# Side-chain changes in a minibinder against a tail terminator protein

Target, a tail terminator protein: MSESKAVSAVMSKLKDVLGPVPLAVENQRFPELPSNGLWAAAFYLPASCRPVTLGQDGYDRLEAITQLDLNAPLQSGTFELRELADEVRGHFTAGTSLTYNGQEVRIRSCETSPGREVDNCYRVSLSIGWYSHINR

Starting binder, 82 residues: SDALRRSMLARAKQLFSLLGLPDEYEAFAENGLATYQRLVREGLPFTLDAIREYGFPDASEETLDVISAVFRFADFYERDSQ

Structure prediction before any mutation:
């Protein structure tokens, strides 16, 4: 499915950039949350899907957000987490193209939230805005 | 709880702002936690129809998509914490 390939283009790149940092996704959870290191969670938010061509075999423009939470233990400092956020952001700059199994995604934006203490961890969130032209 | 409420509000504010829907945040701030808690209590999924029926009858589909995302991420953290 073109939509699932588009989502996978972003998720595959996130996994590559995060390397050994565990990444949880919406339908996959850790048995236990890591307590001694960085970890991440991501989810997909479709924003719109509109036709860009006419006809039965045309394309639709899917616009969406992938939101990534980066989490660190409290009292562990913020330098390592902020460096990871900067590294992730650098791979998702506006205009970047990603491809998964022939489906291309174009990054529109990557906005980083201020860090905050929440849910017994220090968290920085990145909102990755993207679009893809998917088969109708 | 206050921690859950603050977490949901922070995420909702970020997402509504990013999508150009800042006025929708105030409606969420008023009723979002209660709606989330009701859906959890009733064992209902965070679908657009359920969110509309139990808390946001006049919300657009764009607004409901954001609310669904906020609920799903809040629920992920709630279950994994306890």
């Amino acid at each position: 499915m073109s939509e699932s390939k588009a989502v996978s283009a972003v998720m595959s790149k996130l996994k590559d950039v995060l390397g050994p940092v565990p990444l949880a996704v919406e339908n996959q959870r850790f048995p236990e949350l890591p307590s001694n290191g960085l970890w991440a969670a991501a989810f997909y938010l479709p924003a719109s899907c509109r036709p860009v061509t006419l006809g039965q075999d045309g394309y639709d423009r899917l616009e969406a957000i992938t939101q990534l939470d980066l989490n660190a233990p409290l009292q562990s400092g913020t330098f390592e987490l902020r460096e990871l956020a900067d590294e992730v952001r650098g791979h998702f700059t506006a205009g970047t193209s990603l491809t998964y199994n022939g489906q291309e995604v174009r990054i529109r934006s990557c906005e980083t939230s201020p860090g905050r203490e929440v849910d017994n961890c220090y968290r920085v969130s990145l909102s990755i805005g993207w679009y893809s032209h998917i088969n109708r | 709880s206050d921690a859950l409420r603050r977490s949901m509000l922070a995420r909702a504010k970020q997402l509504f702002s990013l999508l150009g829907l800042p006025d929708e945040y105030e409606a969420f701030a008023e009723n979002g936690l209660a709606t989330y808690q009701r859906l959890v209590r009733e064992g209902l999924p965070f679908t657009l129809d359920a969110i509309r029926e139990y808390g946001f009858p006049d919300a657009s589909e764009e607004t409901l998509d954001v609310i669904s995302a906020v609920f799903r991420f809040a629920d992920f953290y709630e279950r994994d914490s306890q």

None of these binders was made or assayed; all structures and binding effects were computed.

The site lay across the target's β-strands and adjoining loops. Its nonpolar surface included W39, A41, F43, L45 and I65, and its polar residues included Q67, the acidic E26 and D69, and the basic R29, R116 and R123.

The starting binder met this surface with two helices. In helix 1, R11 formed a salt bridge with target D69, R11 and Q14 hydrogen-bonded to target Q67, and L15, L18 and L19 covered target L45 and I65. In helix 4, R72 paired with target E26, F73 rested on target F43, and F76 and Y77 gathered around target W39. This design served as the first lead.

1. The predicted consequence of E62K was preserved binding. Binder E62, in helix 4, only grazed target A47, and lysine did the same. The tolerance of a full charge reversal suggested that this side chain contributed little to the starting interface. The starting design remained the current lead.

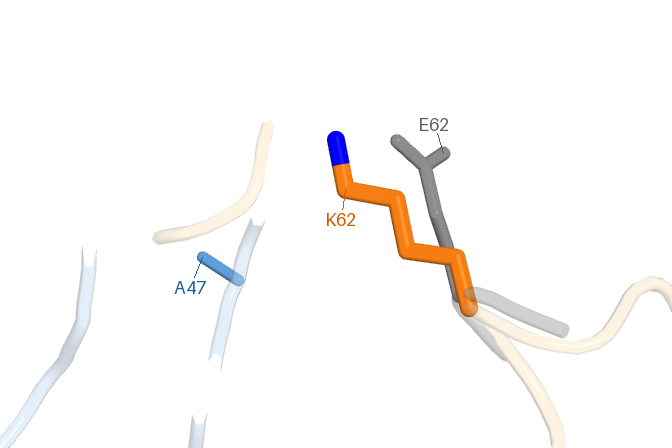
Binder mutation E62K beside target A47, with the old side chain in gray, the new one in orange and the target in blue. These views use one predicted model apiece and draw its polar contacts as dashes; only those that persist from model to model count as bonds in the text.

2. The R11F/F73M variant was expected to bind about as tightly as the current lead. Phenylalanine at binder position 11 leaned on target Q67, giving up arginine's hydrogen bond to it and the salt bridge to target D69. Methionine at position 73 kept the contact with target F43, and binder A69 gained one with target L45. This round alone could not distinguish two neutral mutations from two that cancelled, and the pair was not kept.

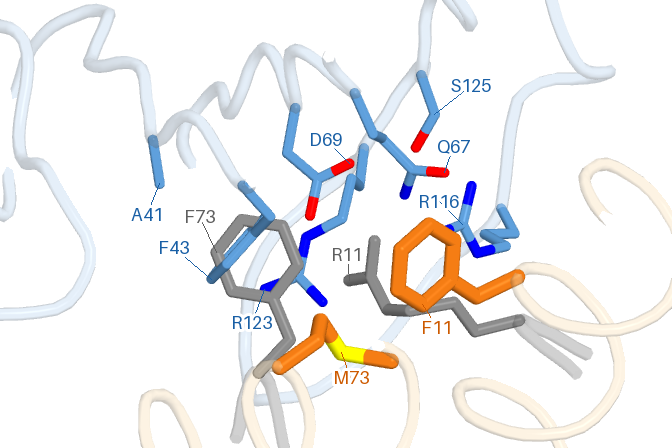
R11F and F73M with target F43, Q67, D69, R116 and R123.

3. E62M with R79D yielded a binder predicted to grip the target far less firmly. Both positions lay in helix 4, where E62 had skimmed target A47 and R79 had sat near the like charge of target R29. An aspartate might have seemed a natural partner for that target arginine, but the variant could not be placed reliably on the target. There were thus no new contacts to explain the loss, and both mutations were dropped.

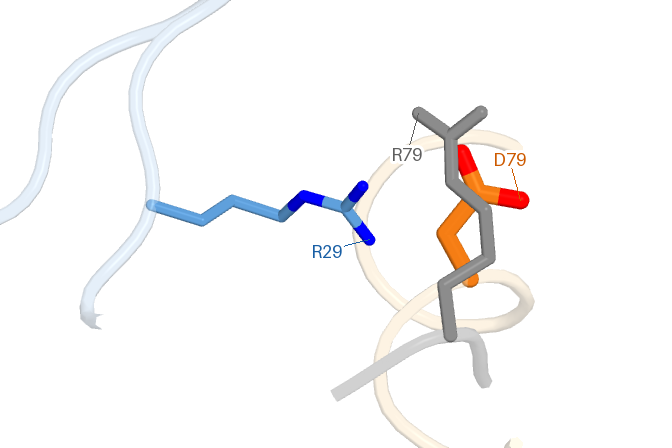
R79D with target R29.

4. Variant F73M gave a large gain in predicted affinity and became the current lead. Phenylalanine had lain against target F43, whereas methionine reached both F43 and Q67. Binder A69 also settled onto target L45, and binder R72 hydrogen-bonded to the backbone of target Y44, although binder R11 and Q14 lost their hydrogen bonds to target Q67. The slender, flexible methionine probably let helix 4 sit better on the strands. In hindsight, R11F appeared to have cancelled this benefit in round 2.

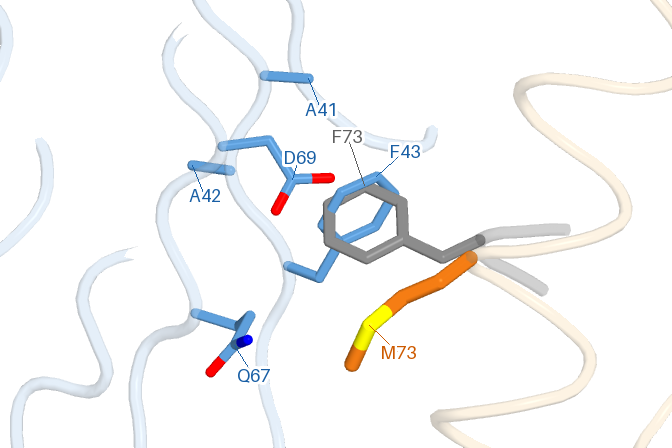
F73M among target A41, F43, Q67 and D69.

5. M73Q was worth a look, because it impaired predicted binding. Glutamine, similar to methionine in length, still touched target F43 and made a hydrogen bond to target Q67, while binder Y77 lost its contacts with target N71 and D119. An amide must shed water to enter an interface, and the new bond may not have repaid that cost. Methionine stayed.

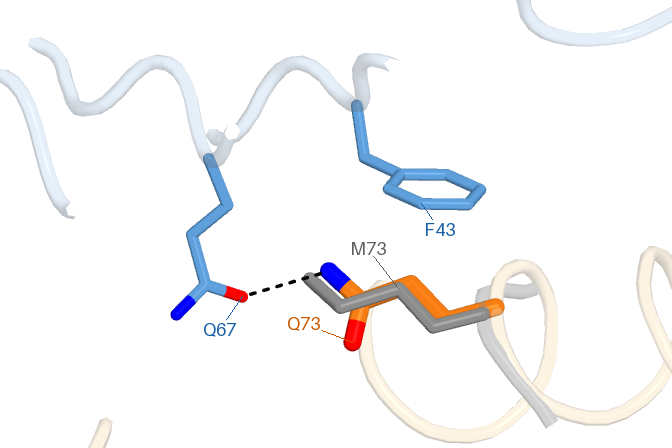
M73Q with target F43 and Q67.

6. In the M73W variant, the modelled association was far weaker than in the current lead. Tryptophan lay on target F43 and donated a hydrogen bond to target D69. However, two contacts that had arrived with methionine disappeared: binder A69 with target L45, and binder R72 with the backbone of target Y44. The bulky indole plausibly disturbed the seating of helix 4, and it was not kept.

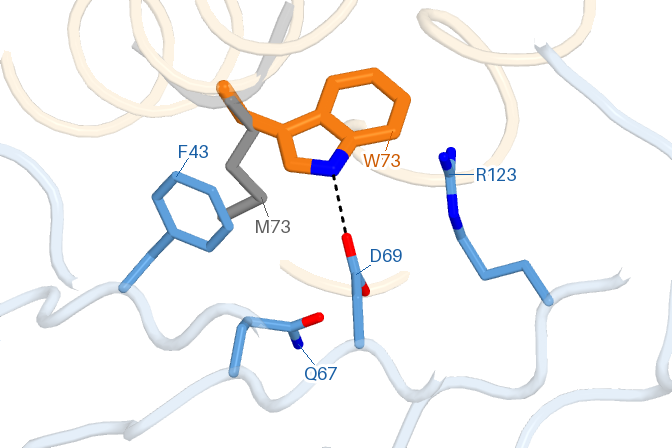
M73W with target F43, Q67, D69 and R123.

7. The computed consequence of V66A with R79W was greatly weakened binding. In helix 4, alanine gave up valine's light touch on target L45. Tryptophan preserved arginine's packing against target R29 without the like charge, but binder D80 lost a salt bridge to that residue, and binder Y77 lost its hydrogen bond to target N71. Either mutation could have been responsible, and neither was carried forward.

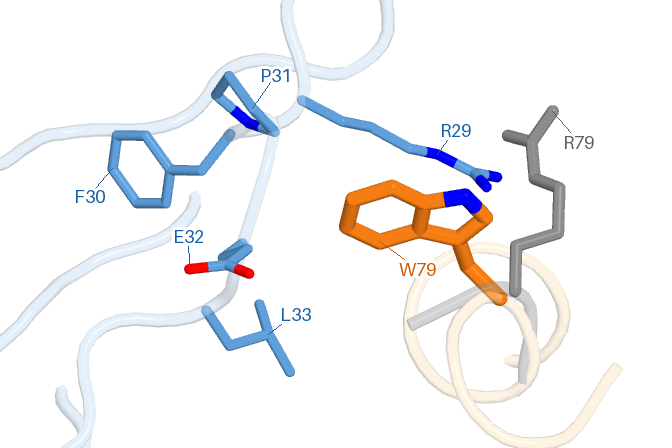
R79W beside target residues R29 through L33.

8. The R11S variant was expected to bind far more weakly than the current lead. Serine only brushed target Q67 and could not replace the salt bridge from binder R11 to target D69. The hydrogen bond from binder Y77 to target N71 also went. Arginine's reach and pairing apparently outweighed any repulsion from nearby target R116 and R123, and it was retained.

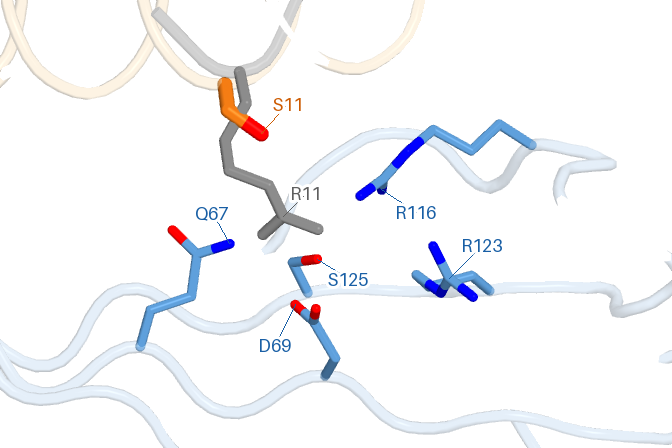
R11S with target Q67, D69, R116 and R123.

9. M73H yielded a binder predicted to hold the target much less firmly. Histidine maintained contact with target F43 and hydrogen-bonded to target Q67 and D69, but methionine's packing on Q67 was gone, as was the bond from binder Y77 to target N71. As with glutamine and tryptophan, added hydrogen bonding seemed a poor exchange for a pliable nonpolar fit. The current lead stood.

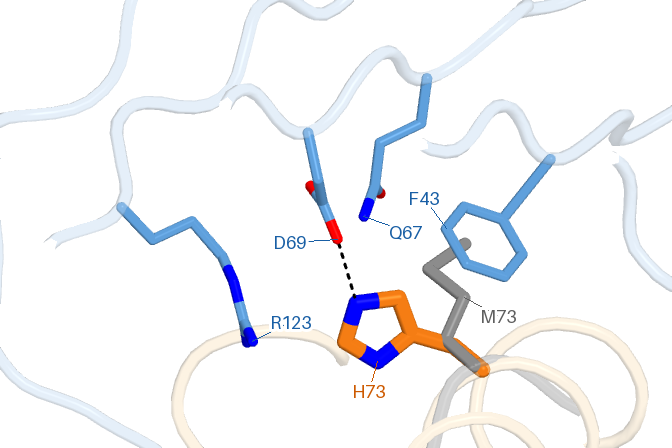
M73H with target F43, Q67, D69 and R123.

10. Variant V66F showed a large loss of predicted affinity and was set aside. Valine had scarcely reached target L45, whereas phenylalanine pressed against target A47. Binder M73 gained contact with target L45, but binder R72 lost its hydrogen bond to the backbone of target Y44. The larger ring may have made its own contact at the price of shifting the rest of helix 4.

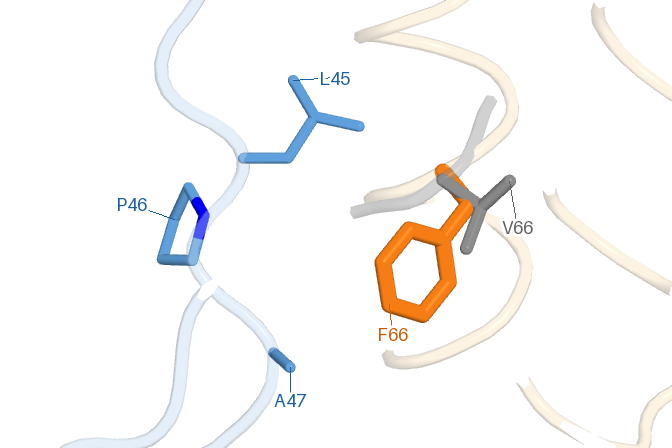
V66F beside target L45, P46 and A47.

11. V66M with R79Y merited a look, because it sharply impaired modelled binding. Methionine made fuller contact with target L45 than valine had, and tyrosine replaced arginine against target R29. As in round 7, binder D80 lost its salt bridge to target R29 and binder Y77 its hydrogen bond to target N71. An aromatic residue at position 79 was common to both rounds, but so was a change at position 66, leaving the cause unresolved. Neither mutation was kept.

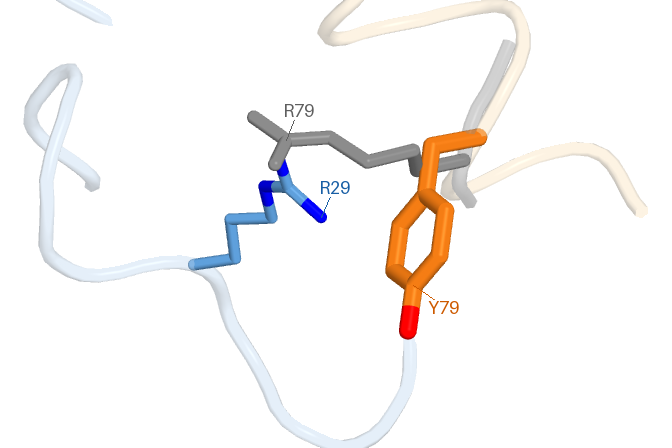
R79Y with target R29.

12. In the Q14R/D65R variant, predicted binding was stronger than in the current lead. Binder Q14 had made only glancing contact with target Q67, S113 and S127; arginine lay along S113 and hydrogen-bonded to the backbone of target T112. In helix 4, D65 had hardly touched target L45 and P46, whereas arginine rested against P46. The longer side chains seemed to close gaps, although their separate contributions were unknown. The double mutant became the current lead.

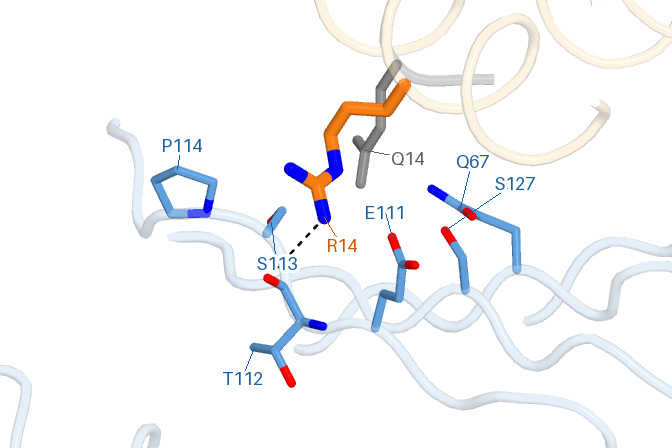
Q14R with target Q67, T112, S113 and S127.

13. The predicted consequence of S7W was weakened binding. Serine, in helix 1, had just reached target V118, and the much larger tryptophan made only slight contact with target R116, V118 and R123. Elsewhere, binder Y77 exchanged contact with target D119 for target F43. The indole apparently found no snug surface in this charged patch, and the mutation was dropped.

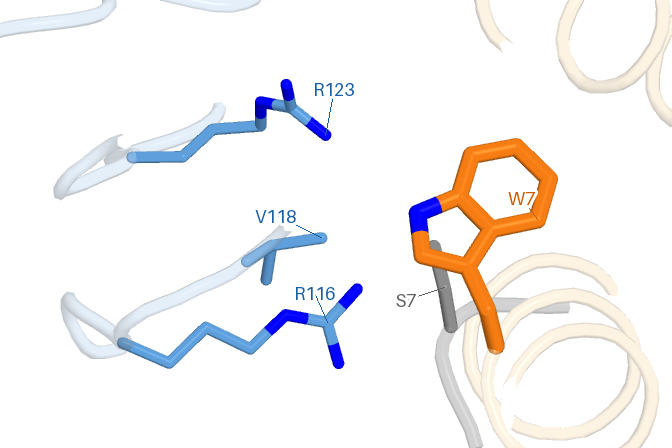
S7W with target R116, V118 and R123.

14. The R11E/A69Y variant was expected to bind much more weakly than the current lead. Glutamate paired with target R116 and hydrogen-bonded to target Q67, but forfeited the salt bridge to target D69. Tyrosine spread over target F43, Y44 and L45, where alanine had met only L45. Meanwhile, binder L15 lost target I65 and binder F76 lost target W39. The charge reversal, crowding by tyrosine or both could have been at fault, and neither mutation was retained.

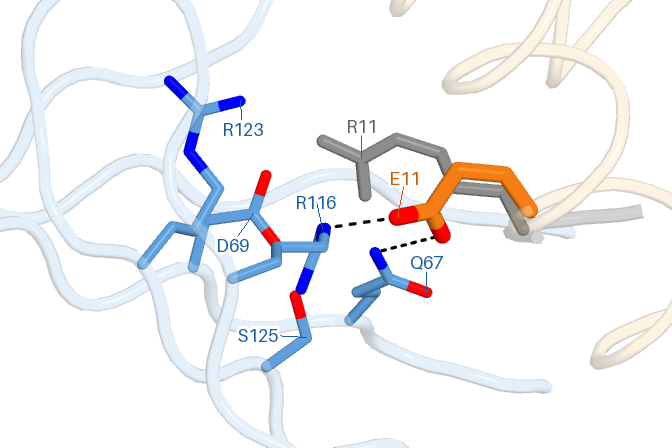
R11E with target Q67, D69, R116 and R123.

15. M73L yielded a binder predicted to grip far less firmly. Leucine touched target F43 but no longer packed against target Q67. Further along helix 4, R72 lost its bond to the backbone of target Y44, F76 lost target A24 and D80 lost target L33. Hydrophobicity alone was evidently insufficient, and the branched leucine probably could not follow methionine's path. Methionine was kept.

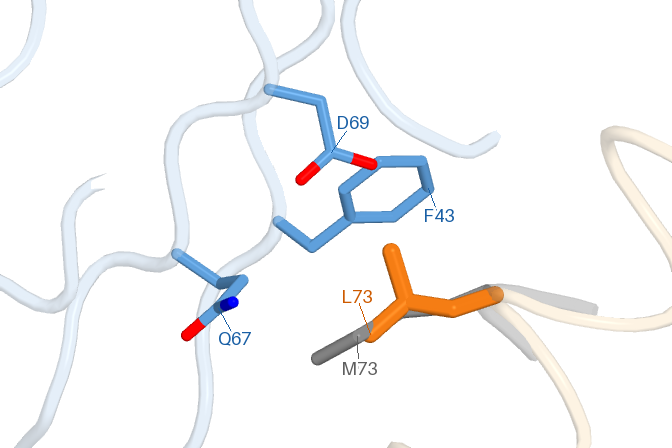
M73L with target F43, Q67 and D69.

16. Variant R14F brought a loss of predicted affinity. The ring settled against target E111 and S127, replacing arginine's contact with target S113 and its hydrogen bond to the backbone of target T112. Because the other contacts were unchanged, the result suggested that a long hydrogen-bond donor suited this spot better than an aromatic surface did. Binder R14 remained.

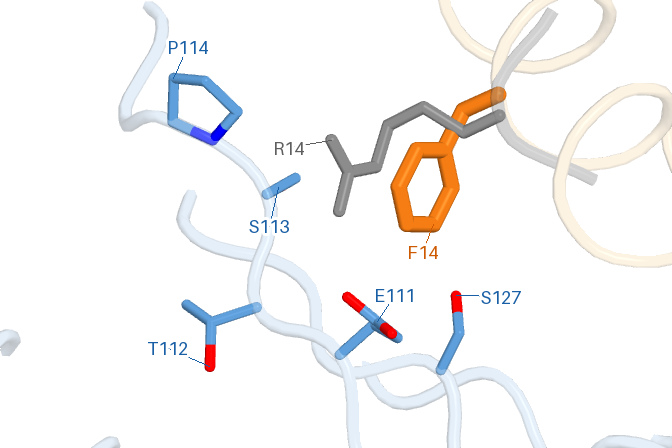
R14F with target E111, T112, S113 and S127.

17. D80E was worth a look, because it left predicted binding about where it was. Both acids lay against target L33, in a loop, and binder Y77 gained a contact with target F43 without evident benefit. This end of helix 4 seemed to have room for an extra methylene group when the charge was conserved. The current lead kept aspartate.

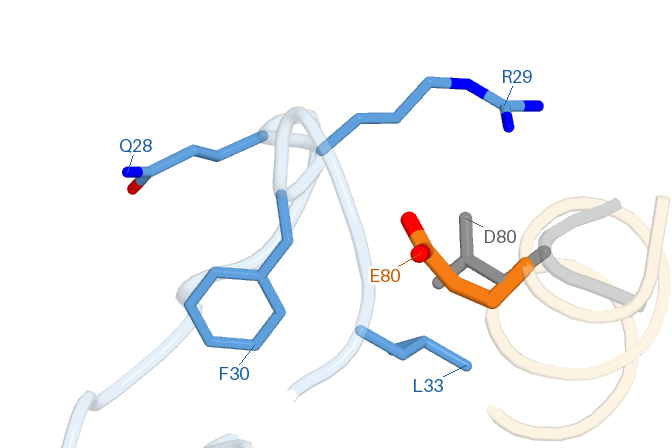
D80E with target Q28, R29, F30 and L33.

18. In the R11F variant, computed binding was far weaker than in the current lead. Phenylalanine leaned on target Q67 and could not pair with target D69, while binder M73 lost its own contact with Q67. The ring may therefore have both removed a salt bridge and competed with methionine, consistent with the cancellation inferred for round 2. Arginine stayed.

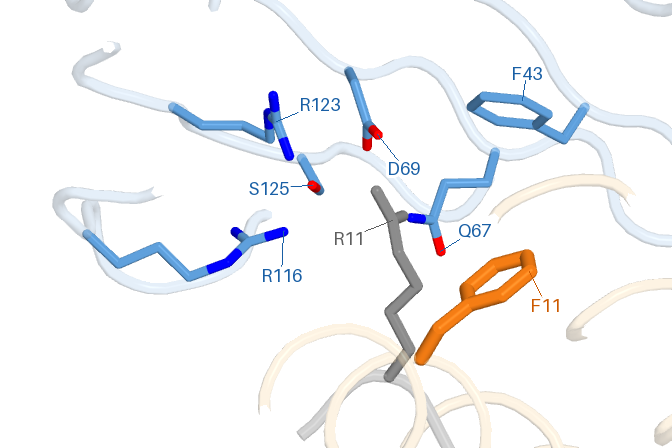
R11F with target F43, Q67, D69, R116 and R123.

19. The predicted consequence of S7E was strengthened binding. Where serine had only grazed target V118, glutamate lay against it and formed salt bridges with target R116 and R123. Unlike tryptophan, it complemented the charge of this patch. Sitting about one helical turn from binder R11, it may also have eased that residue's proximity to the target arginines while leaving its salt bridge to target D69 intact. The mutation was carried forward.

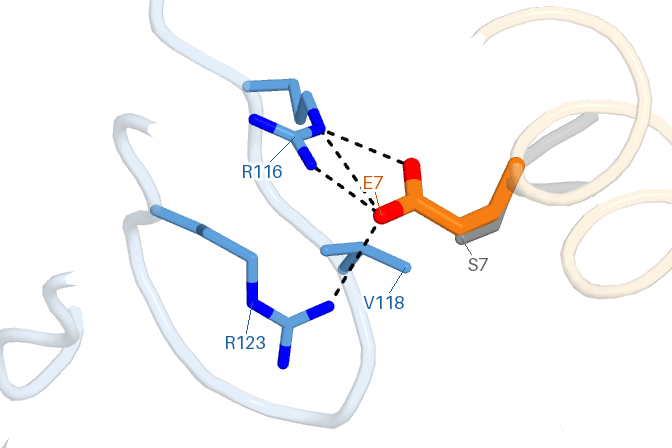
S7E with target R116, V118 and R123.

The best design of the series combined S7E, Q14R, D65R and F73M. It was predicted to bind far better than the starting binder, with a confidently modelled interface.

Final binder: SDALRREMLARAKRLFSLLGLPDEYEAFAENGLATYQRLVREGLPFTLDAIREYGFPDASEETLRVISAVFRMADFYERDSQ

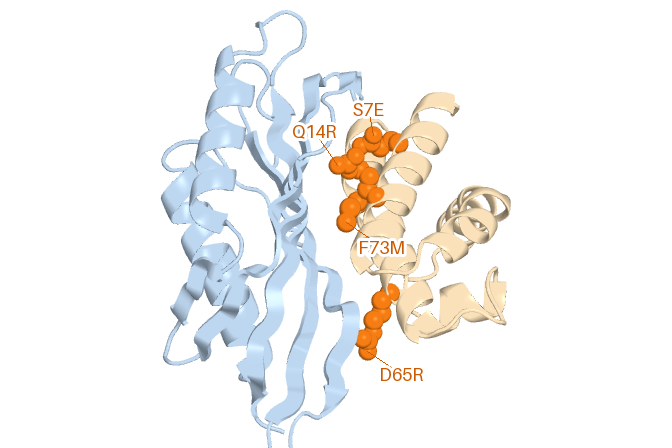
The whole final complex, with the target in pale blue, the binder in pale orange and the side chains that differ from the start as orange spheres.

For this target, the predictions favored a nonpolar core supported by well-placed charges. In helix 4, the preferred residue at position 73 was methionine, flexible enough to lie against target F43 and Q67. Binder F76 and Y77 supplied aromatic packing around target W39, R72 paired with target E26, and L15, L18 and L19 covered target I65, although these six positions were never varied. In helix 1, the predictions favored glutamate at position 7 for target R116 and R123, arginine at 11 for target D69, and arginine at 14 for the backbone of target T112. Binder R65 reached the backbone of target A47 in the final model, but its contribution was never isolated.

The predictions disfavored rings, a branched chain or a polar amide at binder position 73, the loss of arginine at 11, and large aromatic residues at 7, 14 and 66. Replacements at 69 and 79 also fared poorly, though only in double mutants. A new hydrogen bond or a larger contact often came with weaker predicted binding when contacts elsewhere along helix 4 were lost, so the favored side chains were those that reached the target while leaving that helix well seated.